# Substitutions in a nanobody against a Comamonas WxcM-like protein

The target was a WxcM-like domain-containing protein from Comamonas.

Target sequence: MDPLLLSCGAIVYPSKVIPHAKGNILHGLKRSSPGYIDFGEAYFSMVSCGEVKGWKKHLRMSMNLLVPIGSICFHLEAEDGSSAEKVVLGENHYQRLFVPPGVWMAFEGVGQSTNLLLNIASIEHDPTESVTREFSR

Starting nanobody, numbered sequentially along the chain: QVQLQESGGGLVQAGGSLRLSCAASGSSISTYWVGWYRQAPGKQRELVAVIFRDEPVYADSVKGRFTISRDNAKNTVYLQMDSLRPEDTAVYYCNARDLVSGPRSYWGQGTQVTVSS

The predicted pose of the binder on its target:
């Protein structure tokens, strides 16, 4: 599957699942992976069904996002407002979402049970490089 | 500090080809994220192709018809546009960003592409 470029500048990359009788292996991110910038930190975030976290825009952080459990809808807006897009990632549609700096992002729980993302960020958390705004449907 | 200048636009019949150039001066853009955007009259600006560390990615609307490439010796990024359609008519802009060292983004002034039927 080819990577998909979104109008906001985010990219959806294929991500590998290795089937195994004792439990599948879901690949994350390699230093050699497309969309790798640098490593600052990695963290998990959860969002309950119907709940939304965001909006947030990072001025320096690039993000590589994976949803190994459940299903999460990512709301993405170009910095200049020229596009608004949605991407659903989840355990049954295992892909990696690259979000460059400047893109507004919010994420919404779609799965009825646990919805878990992993963010592999290019910098450590720094509140001085991000801005937030309220999400409205 | 980087300055970008697009060139290569013009009038072409449907099915034809054009090659756009985005020439950079001031500093090297060899490690930069470089994207081609387009904007047709009355439409929102659309990102159609990017290249970063020699990895090209395309929007679905141009995949298979457009090819982005980089010549680091000339500090230039190209957009080869083949099988052109009237809906490709737009002003094309290049944008370069240093995602590693800083958040600065540089834009060119644009070049007009007109595809006649």

All structures and effects described here came from computational prediction, and none was measured.

## Round 1: R53G and R97K

With R53G and R97K, predicted binding came out far weaker than for the starting design, the first baseline. In the binder's CDR2, R53 had hydrogen-bonded to the backbone of target Y36, whereas glycine made no stable contact. In CDR3, R97 had bonded to the backbone of target P101, which lysine only brushed. Losing both bonds probably explained the drop.

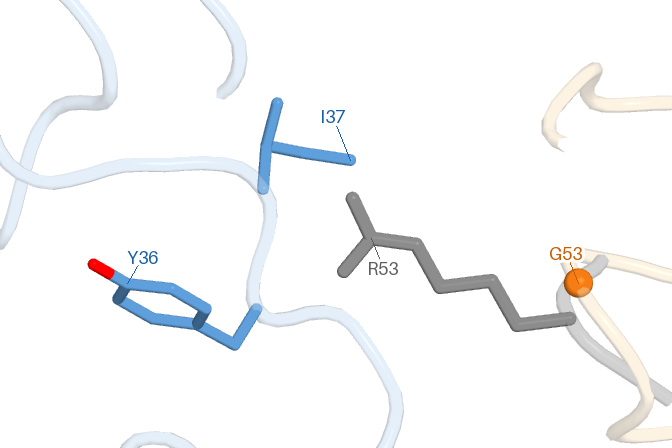
R53G near target Y36 and I37, with the old side chain in gray, the new in orange and target residues in blue. Each close-up shows one of several predicted models, with close polar atoms joined by dashes; the text goes by what most predictions agree on, which may be fewer bonds.

## Round 2: F52Y and R53G

Versus the baseline, F52Y with R53G was predicted to bind worse. Tyrosine at CDR2 position 52 lay against target I37 as phenylalanine had, while G53 again gave up the bond to target Y36. That missing bond was the likelier cause, and a new salt bridge from binder R97 to target E79 did not make up the loss.

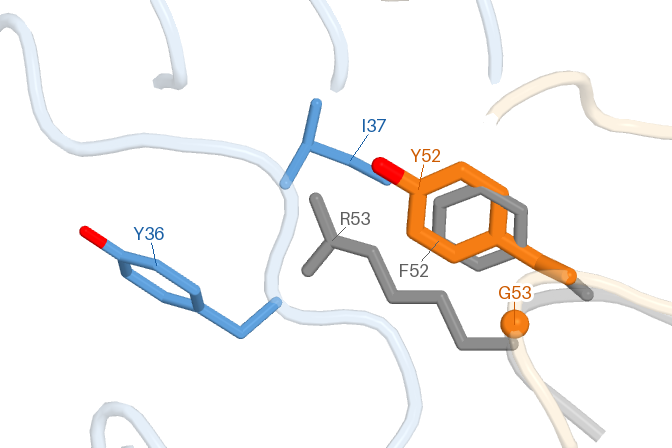
F52Y and R53G beside target Y36 and I37.

## Round 3: V57Y and A59W

V57Y plus A59W vs. the baseline: far weaker in the prediction. In CDR2, Y57 kept valine's contacts with target P3, L5 and I11 and added packing and a hydrogen bond with target Y13. A59 had skimmed target L5, while W59 rested on target S7. These added contacts did not explain the loss, though two bulky rings may have been hard to accommodate.

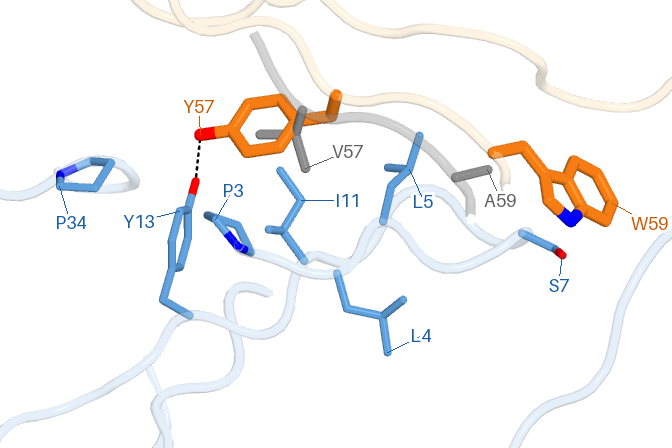
V57Y and A59W with target P3, L5, S7, I11 and Y13.

## Round 4: L99W

As a variant of the baseline, L99W was a far weaker predicted binder. The CDR3 leucine had nestled against target I37 and P101. Tryptophan instead met target F98, P100 and P101, and binder R97 lost its backbone hydrogen bond. The large indole apparently could not reproduce leucine's fit.

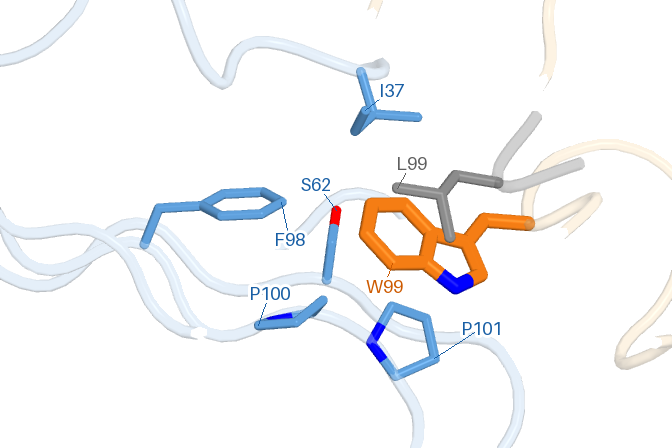
L99W among target I37, F98, P100 and P101.

## Round 5: Y58K and R97P

Were the binder to take on Y58K and R97P, the expected result would be a large loss of binding. Y58 in CDR2 had only grazed target L5, while R97 had bonded to target P101. The variant could not be placed reliably, so its contacts were unknown. Proline cannot donate that hydrogen bond and may also have distorted CDR3.

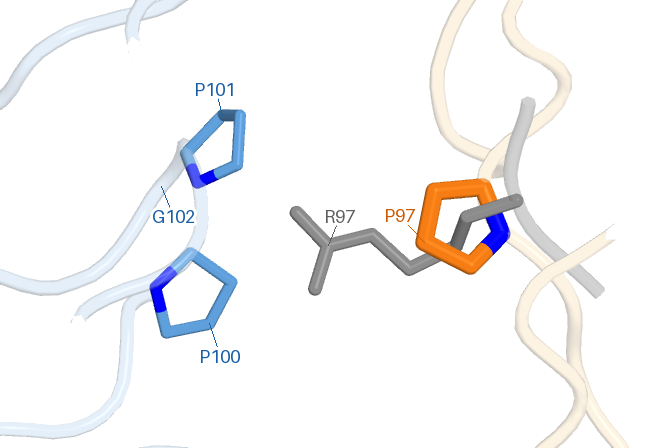
R97P laid onto the earlier design's pose, near target P100, P101 and G102.

## Round 6: Y58D and P103L

Against the baseline, the variant with Y58D and P103L roughly tied on predicted affinity. D58, like tyrosine, hardly touched target L5. In CDR3, leucine gave up proline's packing against target L59. Binder V57 also lost target I11, while R97 gained the salt bridge to target E79, so the changes may have cancelled out. Neither substitution was kept.

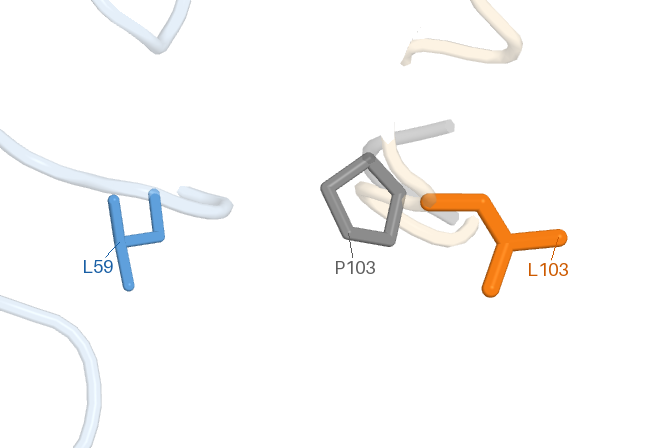
P103L beside target L59.

## Round 7: G102T

With G102T, computed binding came out about equal to the baseline, which stayed unchanged. Neither residue at this CDR3 position held a stable target contact, which probably explained the tolerance. Neighboring P103 picked up packing against target R60 without evident benefit.

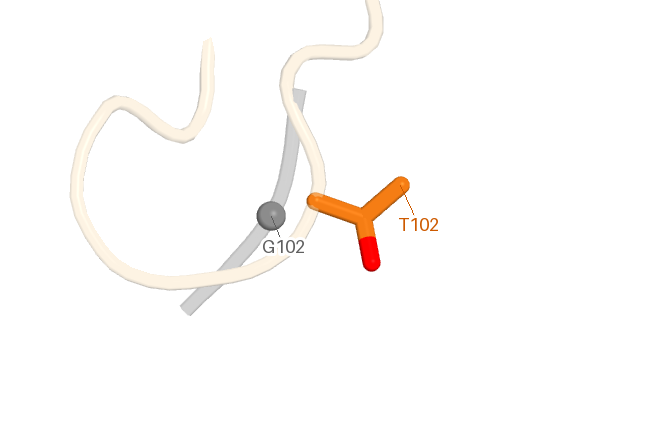
G102T, with no target residue close enough to be drawn.

## Round 8: W33M

Versus the baseline, W33M was predicted to bind worse. The CDR1 tryptophan had lightly touched target G9, whereas methionine packed against target P100. Binder F52 also reached target G35, but R97 lost its bond to the backbone of target P101. That loss may have outweighed the new packing.

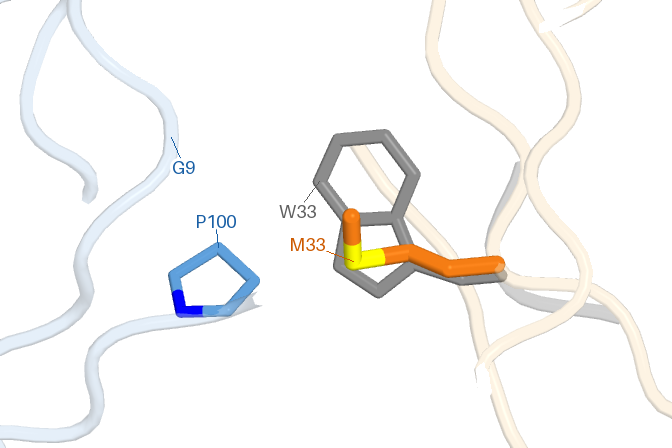
W33M near target G9 and P100.

## Round 9: P103G and S105A

P103G plus S105A vs. the baseline: stronger in the prediction. P103 had leaned on target L59, and glycine instead formed a backbone-to-backbone hydrogen bond with it. Glycine offers flexibility and an amide hydrogen, both of which proline lacks. Position 105, also in CDR3, had no stable contact before or after.

Binder R97 meanwhile traded its hydrogen bond to target P101 for packing there and a salt bridge with target E79. The contacts pointed toward P103G, but neither substitution was tested alone. Both entered the baseline.

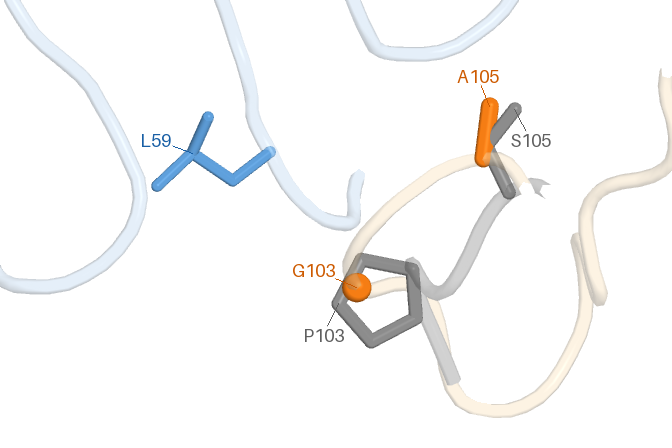
P103G and S105A with target L59.

## Round 10: V50K and L99A

As a variant of the new baseline, V50K with L99A was a far weaker predicted binder. V50 in CDR2 had rested on target L5, and L99 on target I37 and P101. No trustworthy arrangement of the complex emerged. Putting a charge against a hydrophobic leucine could have hurt, as could trimming away most of side chain 99.

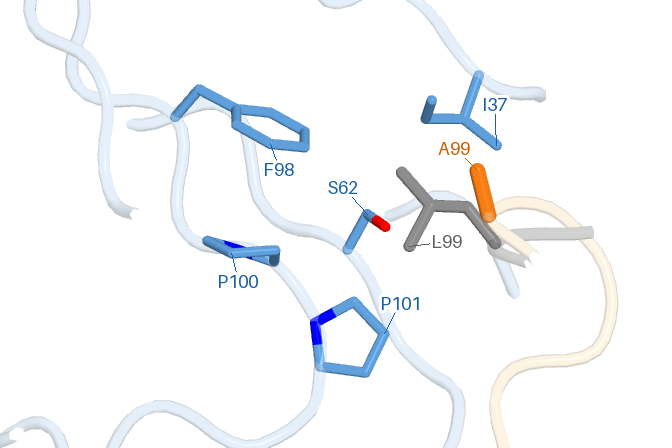
L99A with target I37, F98, P100 and P101.

## Round 11: V57A and Y58G

Were the binder to take on V57A and Y58G, the expected result would be a loss of binding. Valine had packed against target P3, L5 and I11, but alanine only skimmed the last two. Position 58 stayed marginal, and binder R97 lost its packing against target P101. Alanine was probably too short for this hydrophobic patch, though G58 may also have loosened the backbone.

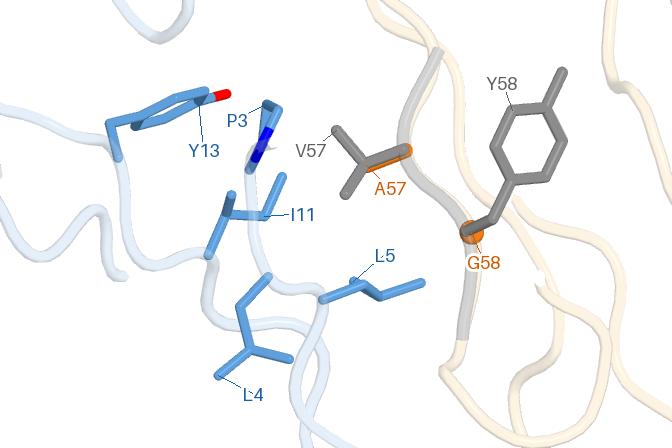
V57A and Y58G near target P3, L5 and I11.

## Round 12: F52I and V100I

Against the baseline, the variant with F52I and V100I won on predicted affinity. Position 52 shifted its packing from target I37 to target F98. In CDR3, I100 brushed target I37 as valine had, and also grazed target R60. Branched isoleucine may have fitted well against the F98 ring, but the gain belonged to the pair, and both were carried forward.

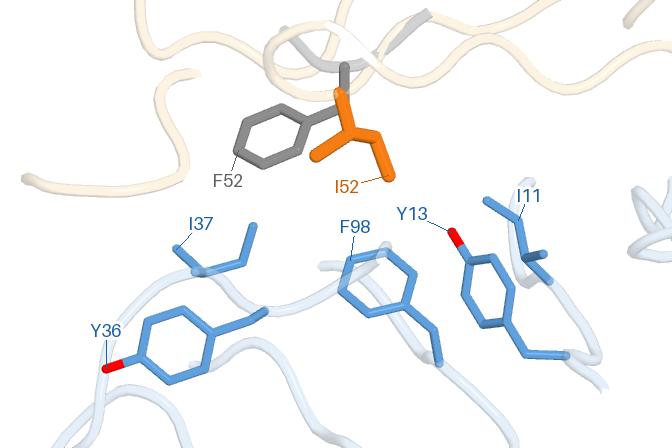
F52I among target I11, Y13, Y36, I37 and F98.

## Round 13: G102K and G103P

With G102K and G103P, modelled binding came out weaker than for the baseline. In that baseline, both glycines touched target L59 only lightly, and G102 also skimmed target R60. K102 held no stable contact, while the restored proline packed against both residues. The contacts offered no clear explanation, although proline may have stiffened the loop, or target R60 may have repelled the lysine.

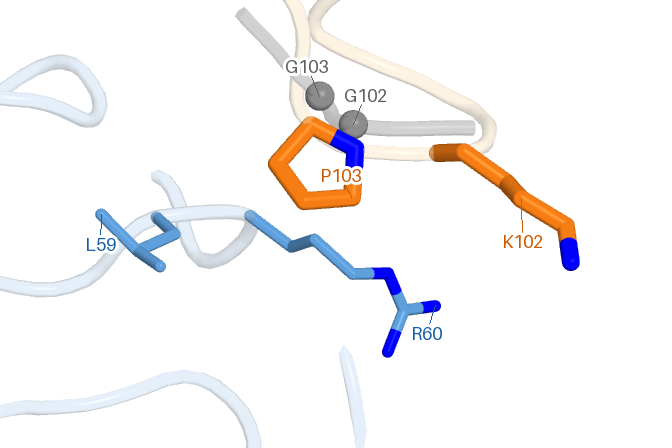
G103P and G102K beside target L59 and R60.

## Round 14: R97H and L99M

Versus the baseline, R97H with L99M was predicted to bind far worse. Histidine still lay against target P101 but lacked arginine's salt bridge to target E79. Methionine kept leucine's contacts and added target P100. The shorter, mostly neutral histidine was therefore the likelier culprit, though it was not tested alone.

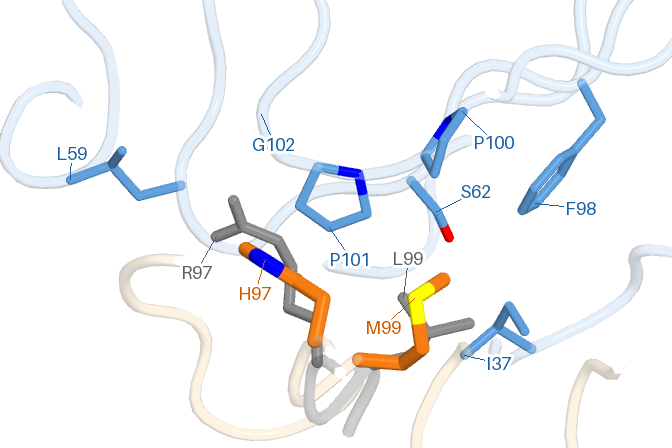
L99M and R97H with target I37, P100 and P101.

## Round 15: I52Y and R53G

I52Y plus R53G vs. the baseline: weaker in the prediction. Tyrosine moved the packing from target F98 back to I37, and glycine removed arginine's hydrogen bonds to the backbone of target Y36 and I37. Either change could have contributed.

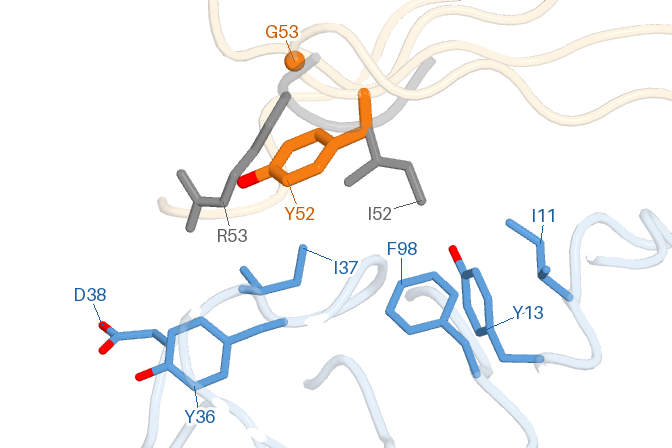
I52Y and R53G near target Y36, I37 and F98.

## Round 16: W33M

As a variant of the baseline, W33M was a stronger predicted binder, and it was kept. Tryptophan had made only glancing contact with target G9, F98 and P100, while methionine settled against P100. Binder E55 lost its packing against target P34.

The same substitution had hurt in round 8, when binder R97 lost its hydrogen bond. This time R97 already had a salt bridge to target E79 and lost nothing, which may have let methionine's packing pay off.

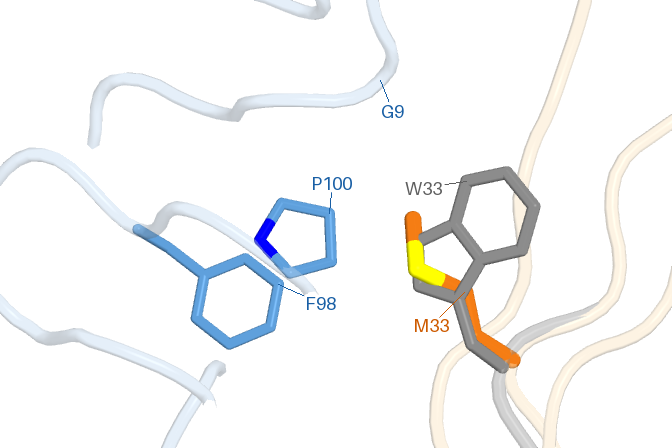
W33M with target G9, F98 and P100.

## Round 17: S101Y and G102T

Were the binder to take on S101Y and G102T, essentially no change in binding would be expected. Both CDR3 positions stayed peripheral, with 101 grazing target R60 and 102 grazing target L59 and R60. The backbone bond from binder G103 to target L59, present in this baseline, disappeared without a clear cost. The pair was not adopted.

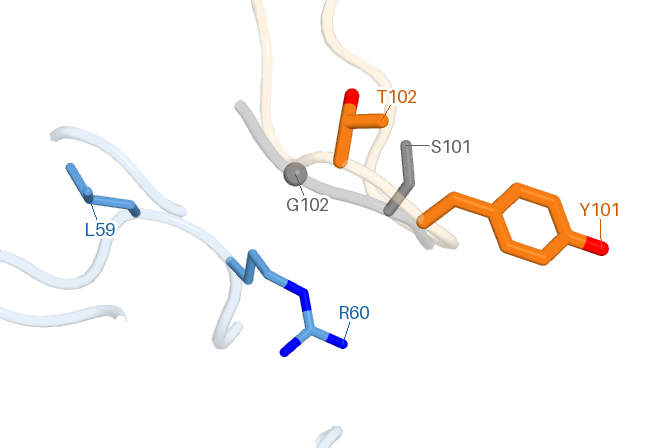
G102T and S101Y beside target L59 and R60.

## The design with W33M, F52I, V100I, P103G and S105A

The best design came from round 16. It was predicted to bind far better than the start, with a confidently modelled interface.

Final sequence: QVQLQESGGGLVQAGGSLRLSCAASGSSISTYMVGWYRQAPGKQRELVAVIIRDEPVYADSVKGRFTISRDNAKNTVYLQMDSLRPEDTAVYYCNARDLISGGRAYWGQGTQVTVSS

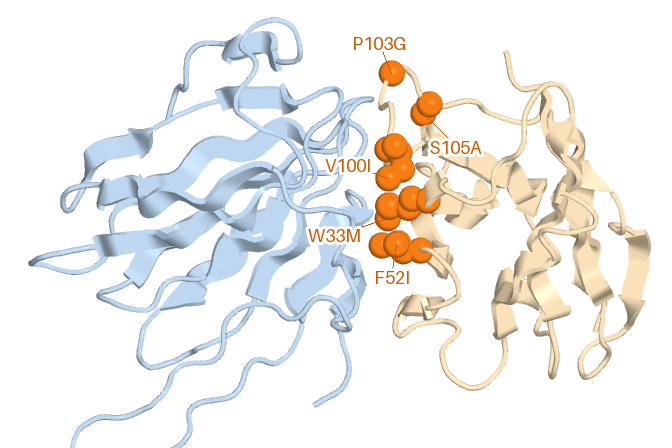
The whole final complex, with the target in pale blue, the binder in pale orange and side chains that differ from the start as orange spheres.

## What this target wants from a binder

The predictions favored medium-sized hydrophobic side chains on the target's nonpolar surface. Binder L47, V50 and V57 covered target L5, with V57 also reaching target P3 and I11. Binder I52 met target F98, and L99 met target I37 and P101. M33 packed against target P100, but helped only after other substitutions were in place.

They also favored two binder arginines: R53 to bond with the target backbone around I37, and R97 to reach target E79 and P101. Glycine at binder position 103 allowed a backbone bond to target L59, though that bond appeared dispensable. Binder positions 101 and 102 tolerated tyrosine and threonine, respectively.

The clearest thing to avoid was tryptophan at binder position 99. Every variant that replaced either arginine also lost predicted binding, as did those with lysine at 50, alanine at 57 or 99, or large aromatics at 57 and 59. Those substitutions came in pairs, so their individual costs remained uncertain.